# A nanobody against a Xanthomonadaceae DUF4325 protein

A tyrosine in the short loop between a helix and a strand marked the center of this site on the DUF4325 domain-containing protein from Xanthomonadaceae. All structures and binding effects described here were computed, and none was tested by experiment.

Target sequence: MHSGEEFREDVARALLQQYEHVVFDLSGAAGYSSGFLDEAFGGLVRYYKIEELRQRIEIVAEDDPGAVETAWARIKDADKEARH

Starting nanobody: DVQLVESGGGLVQPGGSLRLSCAASGRTFSRNKMGWFRQAPGKEREFVVAITTDGNTHDAVSLEGRFTISRDNAKNTVYLQINSLRPEDTAVYYCASAGRSYWSPGSLRPQYDYWGQGTLVTVSS

The predicted pose of the binder on its target:
């Protein structure tokens, strides 16, 4: 598993430039730290507004639904900090 | 809610050329990978060629480069240039749009959720 920043820059951004909507299925991986989720998904607000992200990404983790909630919490926190 | 409309099909002689068009309406075209597929009578639908949002292309190896895709994002239109037509190219040609993908560790699958009605190309001597 790559670092959260590496995932954001090499995977997530590339896919969002090529597709209108991306499903990120995080199922089946060994746990995701809050730091990974913060860098991977929270960091997307550097490039996309939160309303755009709500329409363009879906995060799935059937074996760890708490990771989905955490990823969206990090996105919301990062959006508030960017406005500040 | 993308609608795709193919045009340009018809009857052509072997060795000829044909350009198909696919007009897209609805969602933002510029963020969709676009593809052409075909289905000959009695056969399964098969991949022909695709183009990414930034213009990179890839085609089915068995078609030997005779099929060229291009896109015009300002016109929301995709083109298929078919050269050196052969009778086995007779098929209904479908434009398809993959506005989304499914990513998991080690796997990426474009989801072609939107399809046109098809345009018939008949190659006969």
């Amino acid at each position: 598993m790559h670092s959260g920043e590496e995932f954001r820059e090499d995977v997530a951004r590339a896919l969002l430039q090529q597709y209108e909507h991306v499903v990120f299925d995080l199922s089946g991986a060994a746990g995701y730290s809050s730091g990974f989720l913060d860098e991977a998904f929270g960091g997307l607000v550097r490039y996309y507004k939160i309303e755009e992200l709500r329409q363009r990404i879906e995060i799935v983790a059937e074996d760890d639904p708490g990771a989905v909630e955490t990823a969206w919490a990090r996105i919301k926190d990062a959006d508030k900090e960017a406005r500040h | 809610d993308v609608q795709l409309v193919e045009s340009g099909g018809g009857l052509v002689q072997p060795g000829g050329s044909l350009r198909l068009s696919c007009a897209a309406s609805g969602r933002t075209f510029s963020r969709n990978k676009m593809g052409w597929f075909r289905q000959a009578p009695g056969k399964e639908r098969e991949f022909v060629v695709a183009i990414t949002t930034d213009g990179n292309t890839h085609d089915a190896v068995s078609l030997e480069g005779r099929f060229t895709i291009s896109r015009d994002n300002a016109k929301n239109t995709v083109y298929l240039q078919i050269n050196s037509l052969r009778p086995e190219d007779t098929a209904v040609y479908y434009c398809a749009s993959a506005g989304r993908s499914y990513w998991s560790p080690g796997s990426l699958r474009p989801q072609y959720d939107y399809w046109g009605q098809g345009t018939l190309v008949t190659v006969s001597s």

Numbering is sequential along each chain, not by an antibody scheme. At the start, target Tyr19 lay against binder Lys33, Ser101 and Pro110. In the binder's CDR3 loop, Gly99, Ser101 and Trp103 made backbone hydrogen bonds along the target from Glu20 to Asp25. CDR1 met target Glu20, while CDR2 reached the end of the target helix at Gln17 and Gln18. Each step changed the current lead, the best design up to that point.

## Step 1: serine 101 to valine

Binder Ser101 touched target Tyr19 and paired with the backbone of His21 and Val23. Changing it to valine gave a predicted gain, and this became the current lead. Valine kept those contacts and added target Val22, although binder Tyr102 lost target Asp25. Its branched, nonpolar side chain probably suited both the strand geometry and its hydrophobic neighbors.

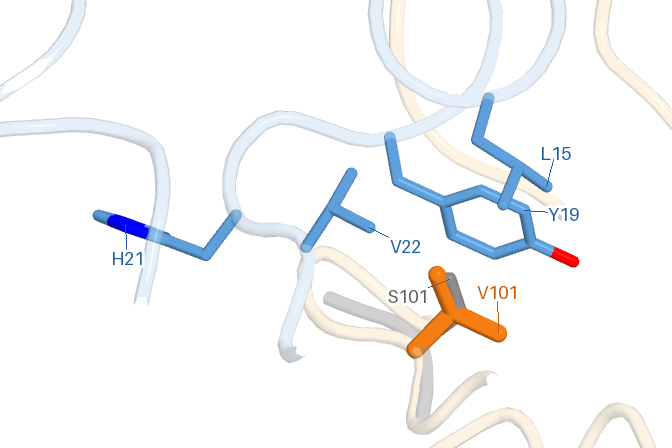
Serine 101 (gray) to valine (orange), with target Leu15, Tyr19, His21 and Val22 in blue. Throughout, dashed lines are the polar contacts of just the one model drawn; the discussion ignores those that don't recur across predictions.

## Step 2: threonine 53 to leucine

In CDR2, Thr53 rested on target Gln18. With leucine there, predicted binding was about the same, and the change was dropped. Leucine only grazed target Gln17, while binder Thr52 took up the contact with Gln18, perhaps compensating.

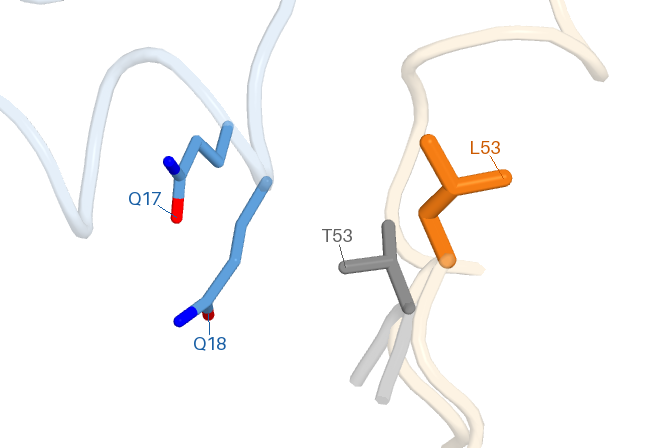
Threonine 53 to leucine, beside target Gln17 and Gln18.

## Step 3: proline 105 to lysine

Pro105 of CDR3 had only glancing contact with target Asp25 and Tyr32. Lysine made no clear difference to the prediction, so proline stayed. The new side chain skimmed target Asp25, Ser27 and Gly28, suggesting a peripheral position with little to grip.

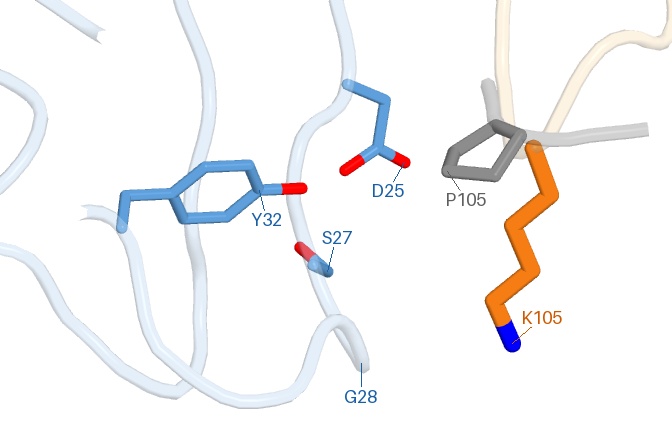
Proline 105 to lysine, with target Asp25, Ser27, Gly28 and Tyr32.

## Step 4: threonine 28 to arginine and asparagine 32 to lysine

In CDR1, Thr28 lay against target Glu20, and Asn32 brushed target Gln18 and Glu20. The more positive variant was about as likely to bind, by the model, and was not kept. Arg28 formed a salt bridge with Glu20, while Lys32 remained marginal. An exposed ion pair may repay little more than the cost of displacing water.

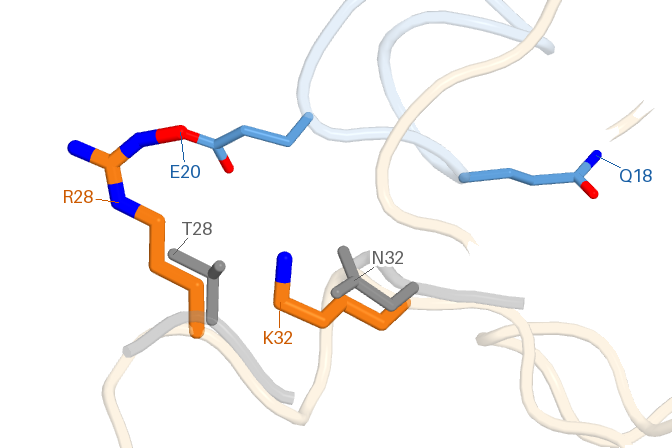
Threonine 28 to arginine and asparagine 32 to lysine, near target Gln18 and Glu20.

## Step 5: arginine 31 to threonine and proline 110 to phenylalanine

Binder Arg31 sat near the like charge of target Arg56, and binder Pro110 leaned on target Tyr19. Predicted binding was weaker after these changes, so the current lead stood. Thr31 touched target Gln18 and bonded to the Tyr19 backbone, and Phe110 still met Tyr19, but binder Ser104 lost target Asp25. Losing proline's rigidity may have outweighed relief from the repulsion, though neither change was tested alone.

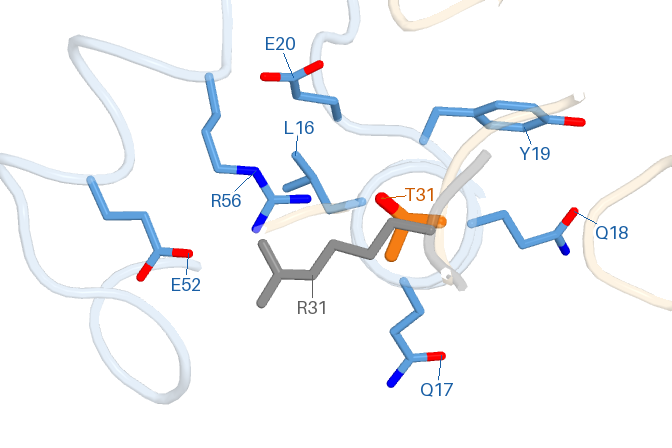
Arginine 31 to threonine, with target residues including Gln18, Tyr19, Glu20 and Arg56.

## Step 6: serine 104 to arginine

Ser104 in CDR3 contacted target Asp25. Arginine brought neither a predicted gain nor a loss and was set aside. It kept the contact and added a salt bridge to Asp25. As in step 4, water may have competed well for the charges.

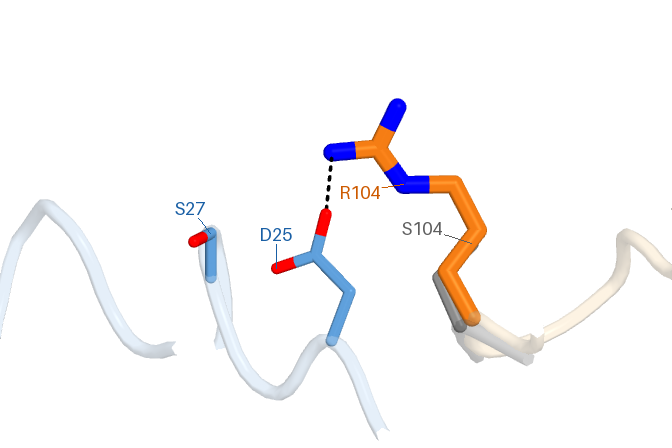
Serine 104 to arginine, beside target Asp25 and Ser27.

## Step 7: proline 105 to serine and proline 110 to glycine

Binder Pro105 lay at the fringe of target Asp25 and Tyr32, while Pro110 sat against target Tyr19. Replacing both caused a large predicted loss, and the prolines were retained. Ser105 scarcely reached Asp25, Gly110 made no lasting contact, and binder Lys33 also lost Tyr19. Poorer cover for the tyrosine and a floppier CDR3 were plausible causes. Step 3 had shown Pro105 to be replaceable, which pointed toward position 110 without proving it responsible.

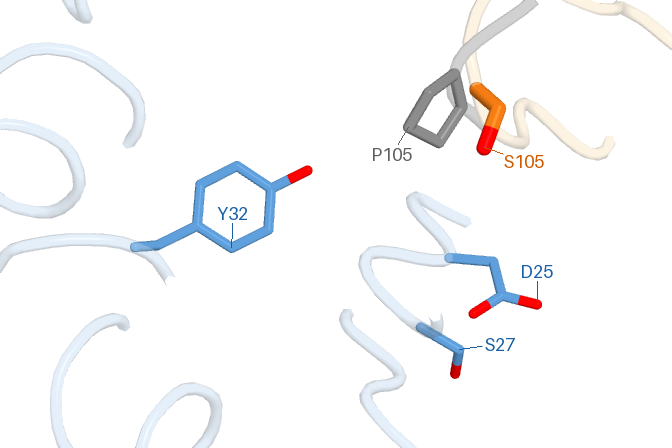
Proline 105 to serine, with target Asp25, Ser27 and Tyr32.

## Step 8: glycine 99 to glutamate and proline 110 to arginine

Binder Gly99 made backbone hydrogen bonds with target Glu20 and His21, and Pro110 flanked target Tyr19. The two changes were predicted to destabilize the complex and were discarded. Glu99 kept the backbone bonds and pressed against Glu20, while Arg110 touched and hydrogen-bonded to Tyr19. Bringing two acids together, or loosening the loop, may have cost more than the new contacts returned.

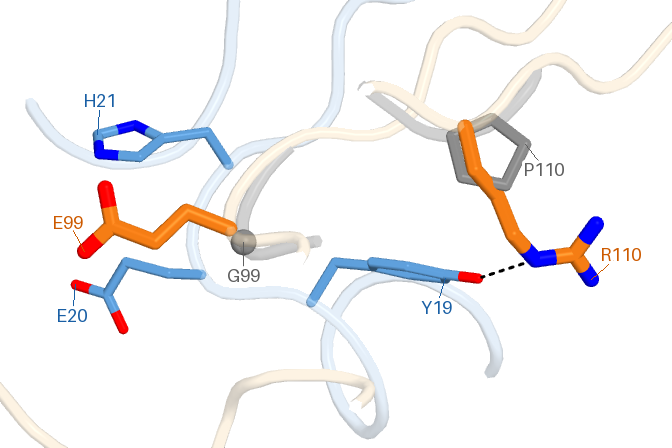
Glycine 99 to glutamate and proline 110 to arginine, with target Tyr19, Glu20 and His21.

## Step 9: serine 107 to glutamate and arginine 109 to proline

Neither Ser107 nor Arg109 in CDR3 touched the target consistently. The variant was far less likely to bind, by the model, and was abandoned. It could not be placed reliably on the target, so contacts offered no explanation. Proline may have distorted the loop, or the shift toward negative charge may have suited this acidic target poorly.

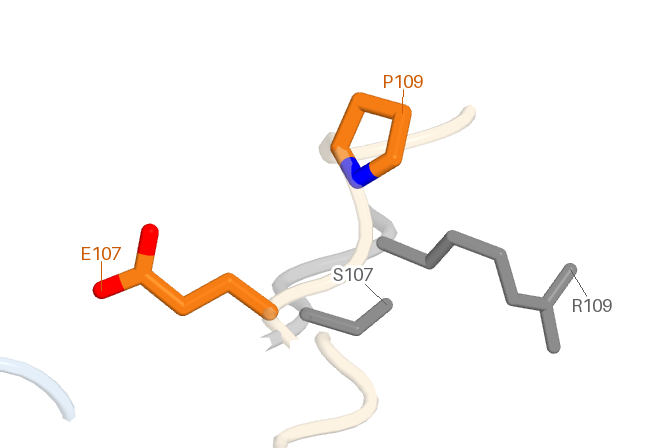
Serine 107 to glutamate and arginine 109 to proline, with no target residue near enough to show.

## Step 10: threonine 53 to alanine and aspartate 54 to arginine

Binder Thr53 touched target Gln18, whereas its neighbor Asp54 had no regular partner on the target. Predicted binding held level, leaving the current lead in place. Both new residues contacted Gln18, and Arg54 hydrogen-bonded to target Gln17. These flexible polar side chains seemed to offer little reward for extra contact.

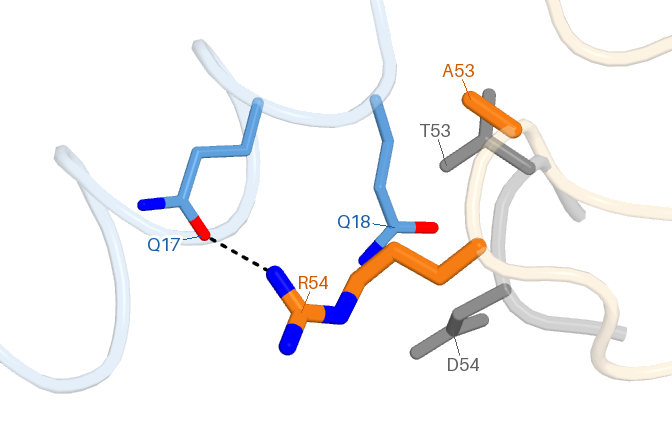
Threonine 53 to alanine and aspartate 54 to arginine, beside target Gln17 and Gln18.

## Step 11: threonine 52 to serine

Thr52 of CDR2 only just reached target Gln18. Trimming it to serine left the prediction essentially unchanged, and threonine stayed. Serine had no persistent target contact, so the missing methyl group had probably contributed little.

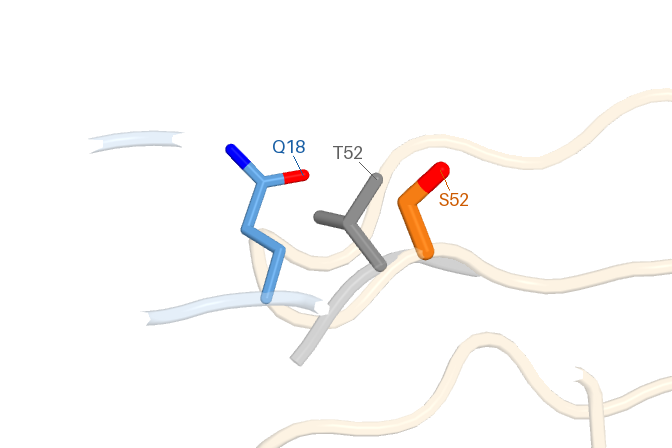
Threonine 52 to serine, near target Gln18.

## Step 12: valine 101 to tyrosine and tryptophan 103 to arginine

Binder Val101 lay against target Tyr19 and Val22, and Trp103 occupied a pocket of target Phe7, Val11, Leu15 and Phe24. Both also paired with the target backbone. Predicted binding became far weaker, and the pair was rejected. No dependable bound arrangement emerged. Tyrosine may have been too bulky, and arginine would have put a charge among nonpolar groups, but their effects could not be separated.

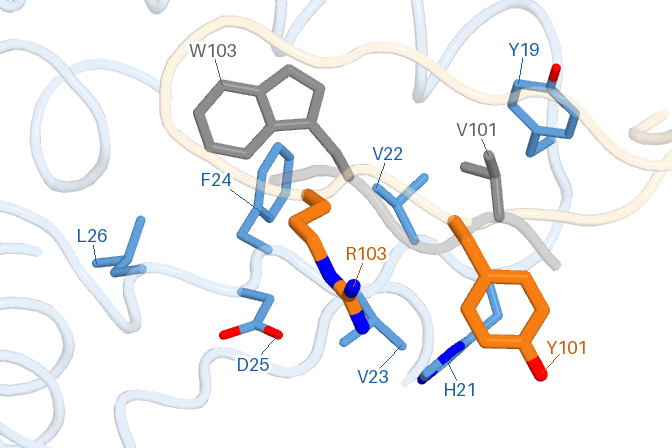
Valine 101 to tyrosine and tryptophan 103 to arginine, with target Tyr19 and His21 through Leu26.

## Step 13: glycine 99 to proline

Binder Gly99 held target Glu20 and His21 through backbone hydrogen bonds. Proline was predicted to stabilize the complex and joined the current lead. The backbone pairing persisted, and binder Tyr102 regained its packing and hydrogen bond with target Asp25. Because proline restricts the backbone, it may have held CDR3 closer to its bound shape.

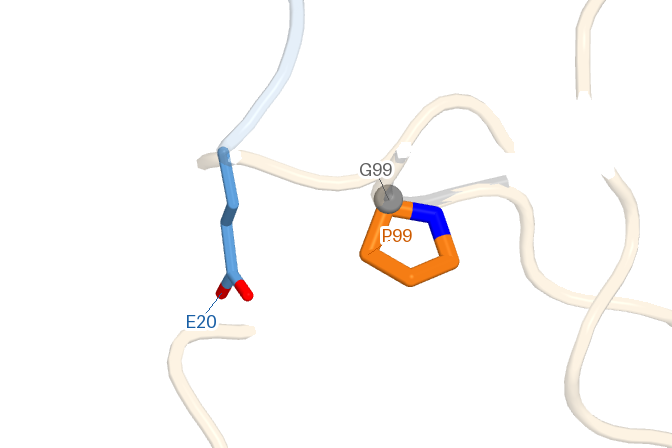
Glycine 99 to proline, beside target Glu20.

## Step 14: lysine 33 to asparagine and proline 99 to isoleucine

Lys33 in CDR1 rested on target Tyr19, and binder Pro99 paired with target Glu20 and His21. The result was a predicted loss, so neither change was kept. Asn33 hydrogen-bonded to target Tyr19 and the Gln18 backbone, and Ile99 preserved the pairing while touching Glu20. However, binder Tyr102 let go of target Asp25. Lost rigidity or a more polar neighbor for Tyr19 could have been responsible.

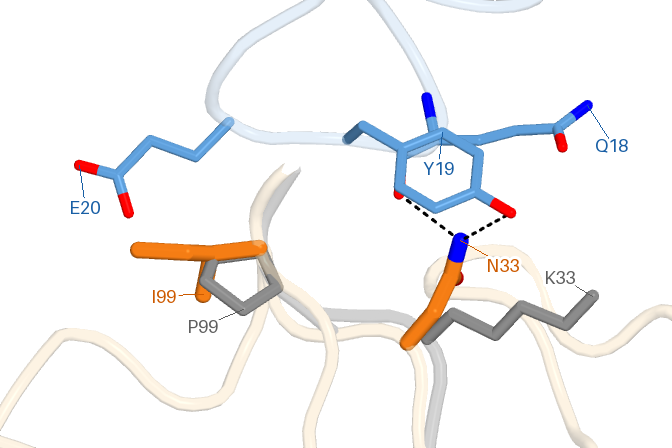
Lysine 33 to asparagine and proline 99 to isoleucine, with target Gln18, Tyr19 and Glu20.

## Step 15: asparagine 32 to aspartate and tryptophan 103 to glutamine

Binder Asn32 lightly touched target Gln18 and Glu20, while Trp103 sat in the target's nonpolar pocket. A large predicted loss followed, and the current lead was unchanged. Gln103 kept the backbone bonds and reached target Phe7, Val11 and Leu15, but not Phe24, and Asp32 had no stable contact. Burying a polar amide was a likely cost, though a new acid near Glu20 may also have mattered.

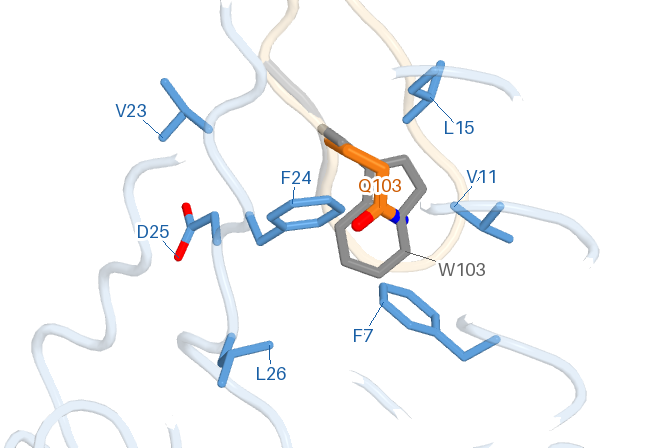
Tryptophan 103 to glutamine, with target residues including Phe7, Val11, Leu15 and Phe24.

## Step 16: arginine 31 to proline and tryptophan 103 to phenylalanine

Binder Arg31 touched target Glu20 and formed a salt bridge with Glu52, but lay close to target Arg56. Trp103 filled the pocket. Predicted binding was stronger with these changes, and both entered the current lead.

Pro31 nestled against target Gln18, Tyr19 and Glu20, with a backbone bond to Glu20, and binder Asn32 gained one to Gln18. Phe103 kept its backbone pairing and the pocket contacts except Phe24, just as glutamine had, suggesting that nonpolar character mattered more than which residues were touched. A better seated CDR1 and less repulsion may also have helped, but neither change could be credited alone.

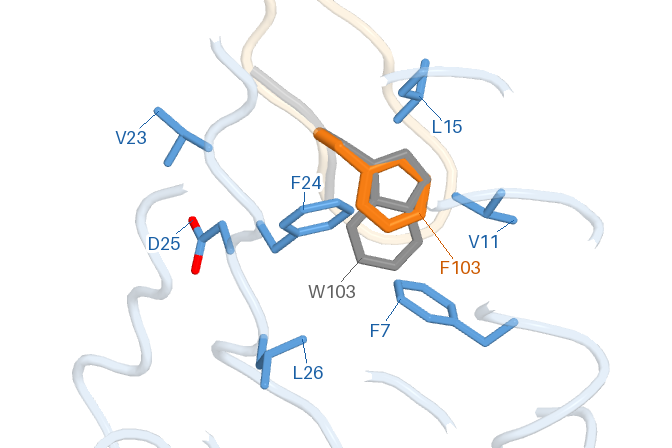
Tryptophan 103 to phenylalanine, with target residues including Phe7, Val11, Leu15 and Phe24.

## Step 17: proline 31 to valine and threonine 52 to glutamate

Binder Pro31 lay across target Gln18, Tyr19 and Glu20, and Thr52 now rested on Gln18. By the model, this variant was less likely to bind, and it went no further. Both new side chains made only faint contact, and the backbone bonds from binder positions 31 and 32 disappeared. The loops appeared to have loosened from the helix end, which either change could have caused.

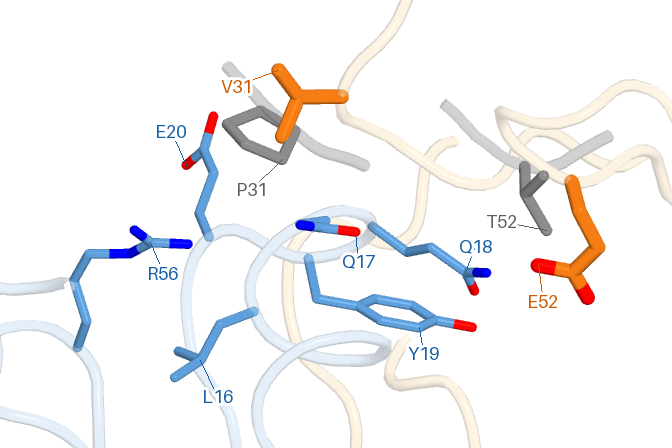
Proline 31 to valine and threonine 52 to glutamate, with target Leu16 through Glu20 and Arg56.

## Step 18: lysine 33 to leucine and threonine 53 to methionine

Binder Lys33 contacted target Tyr19, and Thr53 hydrogen-bonded to the backbone of target Gln18. Together the changes produced a predicted gain and were kept. Leu33 stayed against Tyr19, while Met53 gave up the hydrogen bond and merely brushed target Gln17 and Gln18. The contacts alone did not explain the gain, though leucine may have covered the ring without partly burying a charge.

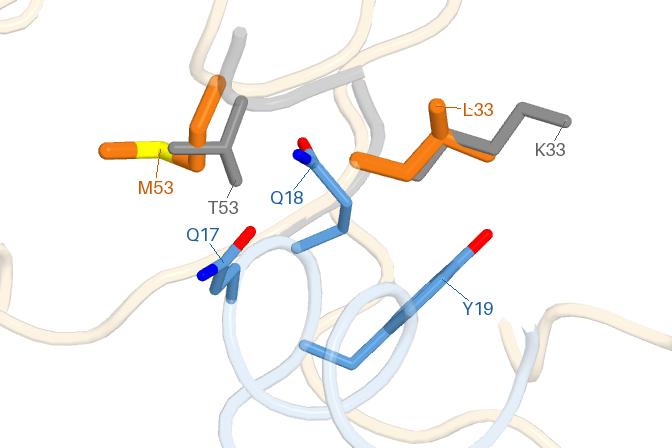
Lysine 33 to leucine and threonine 53 to methionine, with target Gln17, Gln18 and Tyr19.

## The changes carried forward

The best design overall came from step 18 and carried Pro31, Leu33, Met53, Pro99, Val101 and Phe103. Its predicted binding was far stronger than that of the starting nanobody, and its interface was modeled with confidence.

Final sequence: DVQLVESGGGLVQPGGSLRLSCAASGRTFSPNLMGWFRQAPGKEREFVVAITMDGNTHDAVSLEGRFTISRDNAKNTVYLQINSLRPEDTAVYYCASAPRVYFSPGSLRPQYDYWGQGTLVTVSS

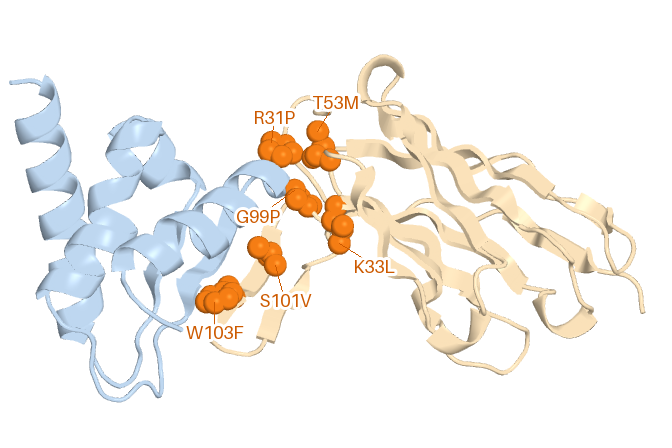
The whole final complex, with the target pale blue, the binder pale orange and the changed side chains as orange spheres.

## What this target wanted from a binder

The predictions favored a CDR3 that paired its backbone with the target from Glu20 to Asp25, through binder positions 99, 101 and 103. They preferred rigid proline at 99, compact nonpolar valine at 101 against target Tyr19 and Val22, and an aromatic ring at 103 against target Phe7, Val11 and Leu15. Binder Tyr102 and Leu108 supported this core at target Asp25 and Leu15, respectively. Around Tyr19, the favored design placed proline at binder position 31 and leucine at 33, although each arrived with a second change.

The predictions disfavored variants that put polar or charged residues at 103 or replaced the prolines at 31, 99 or 110, always as part of a paired change. The large predicted loss from changing 107 and 109 argued for care even with CDR3 residues that did not touch the target. Extra salt bridges to target Glu20 or Asp25, and changes confined to CDR2, brought no clear predicted benefit. Nonpolar fit and a well-shaped backbone appeared to count for more than added polar contacts.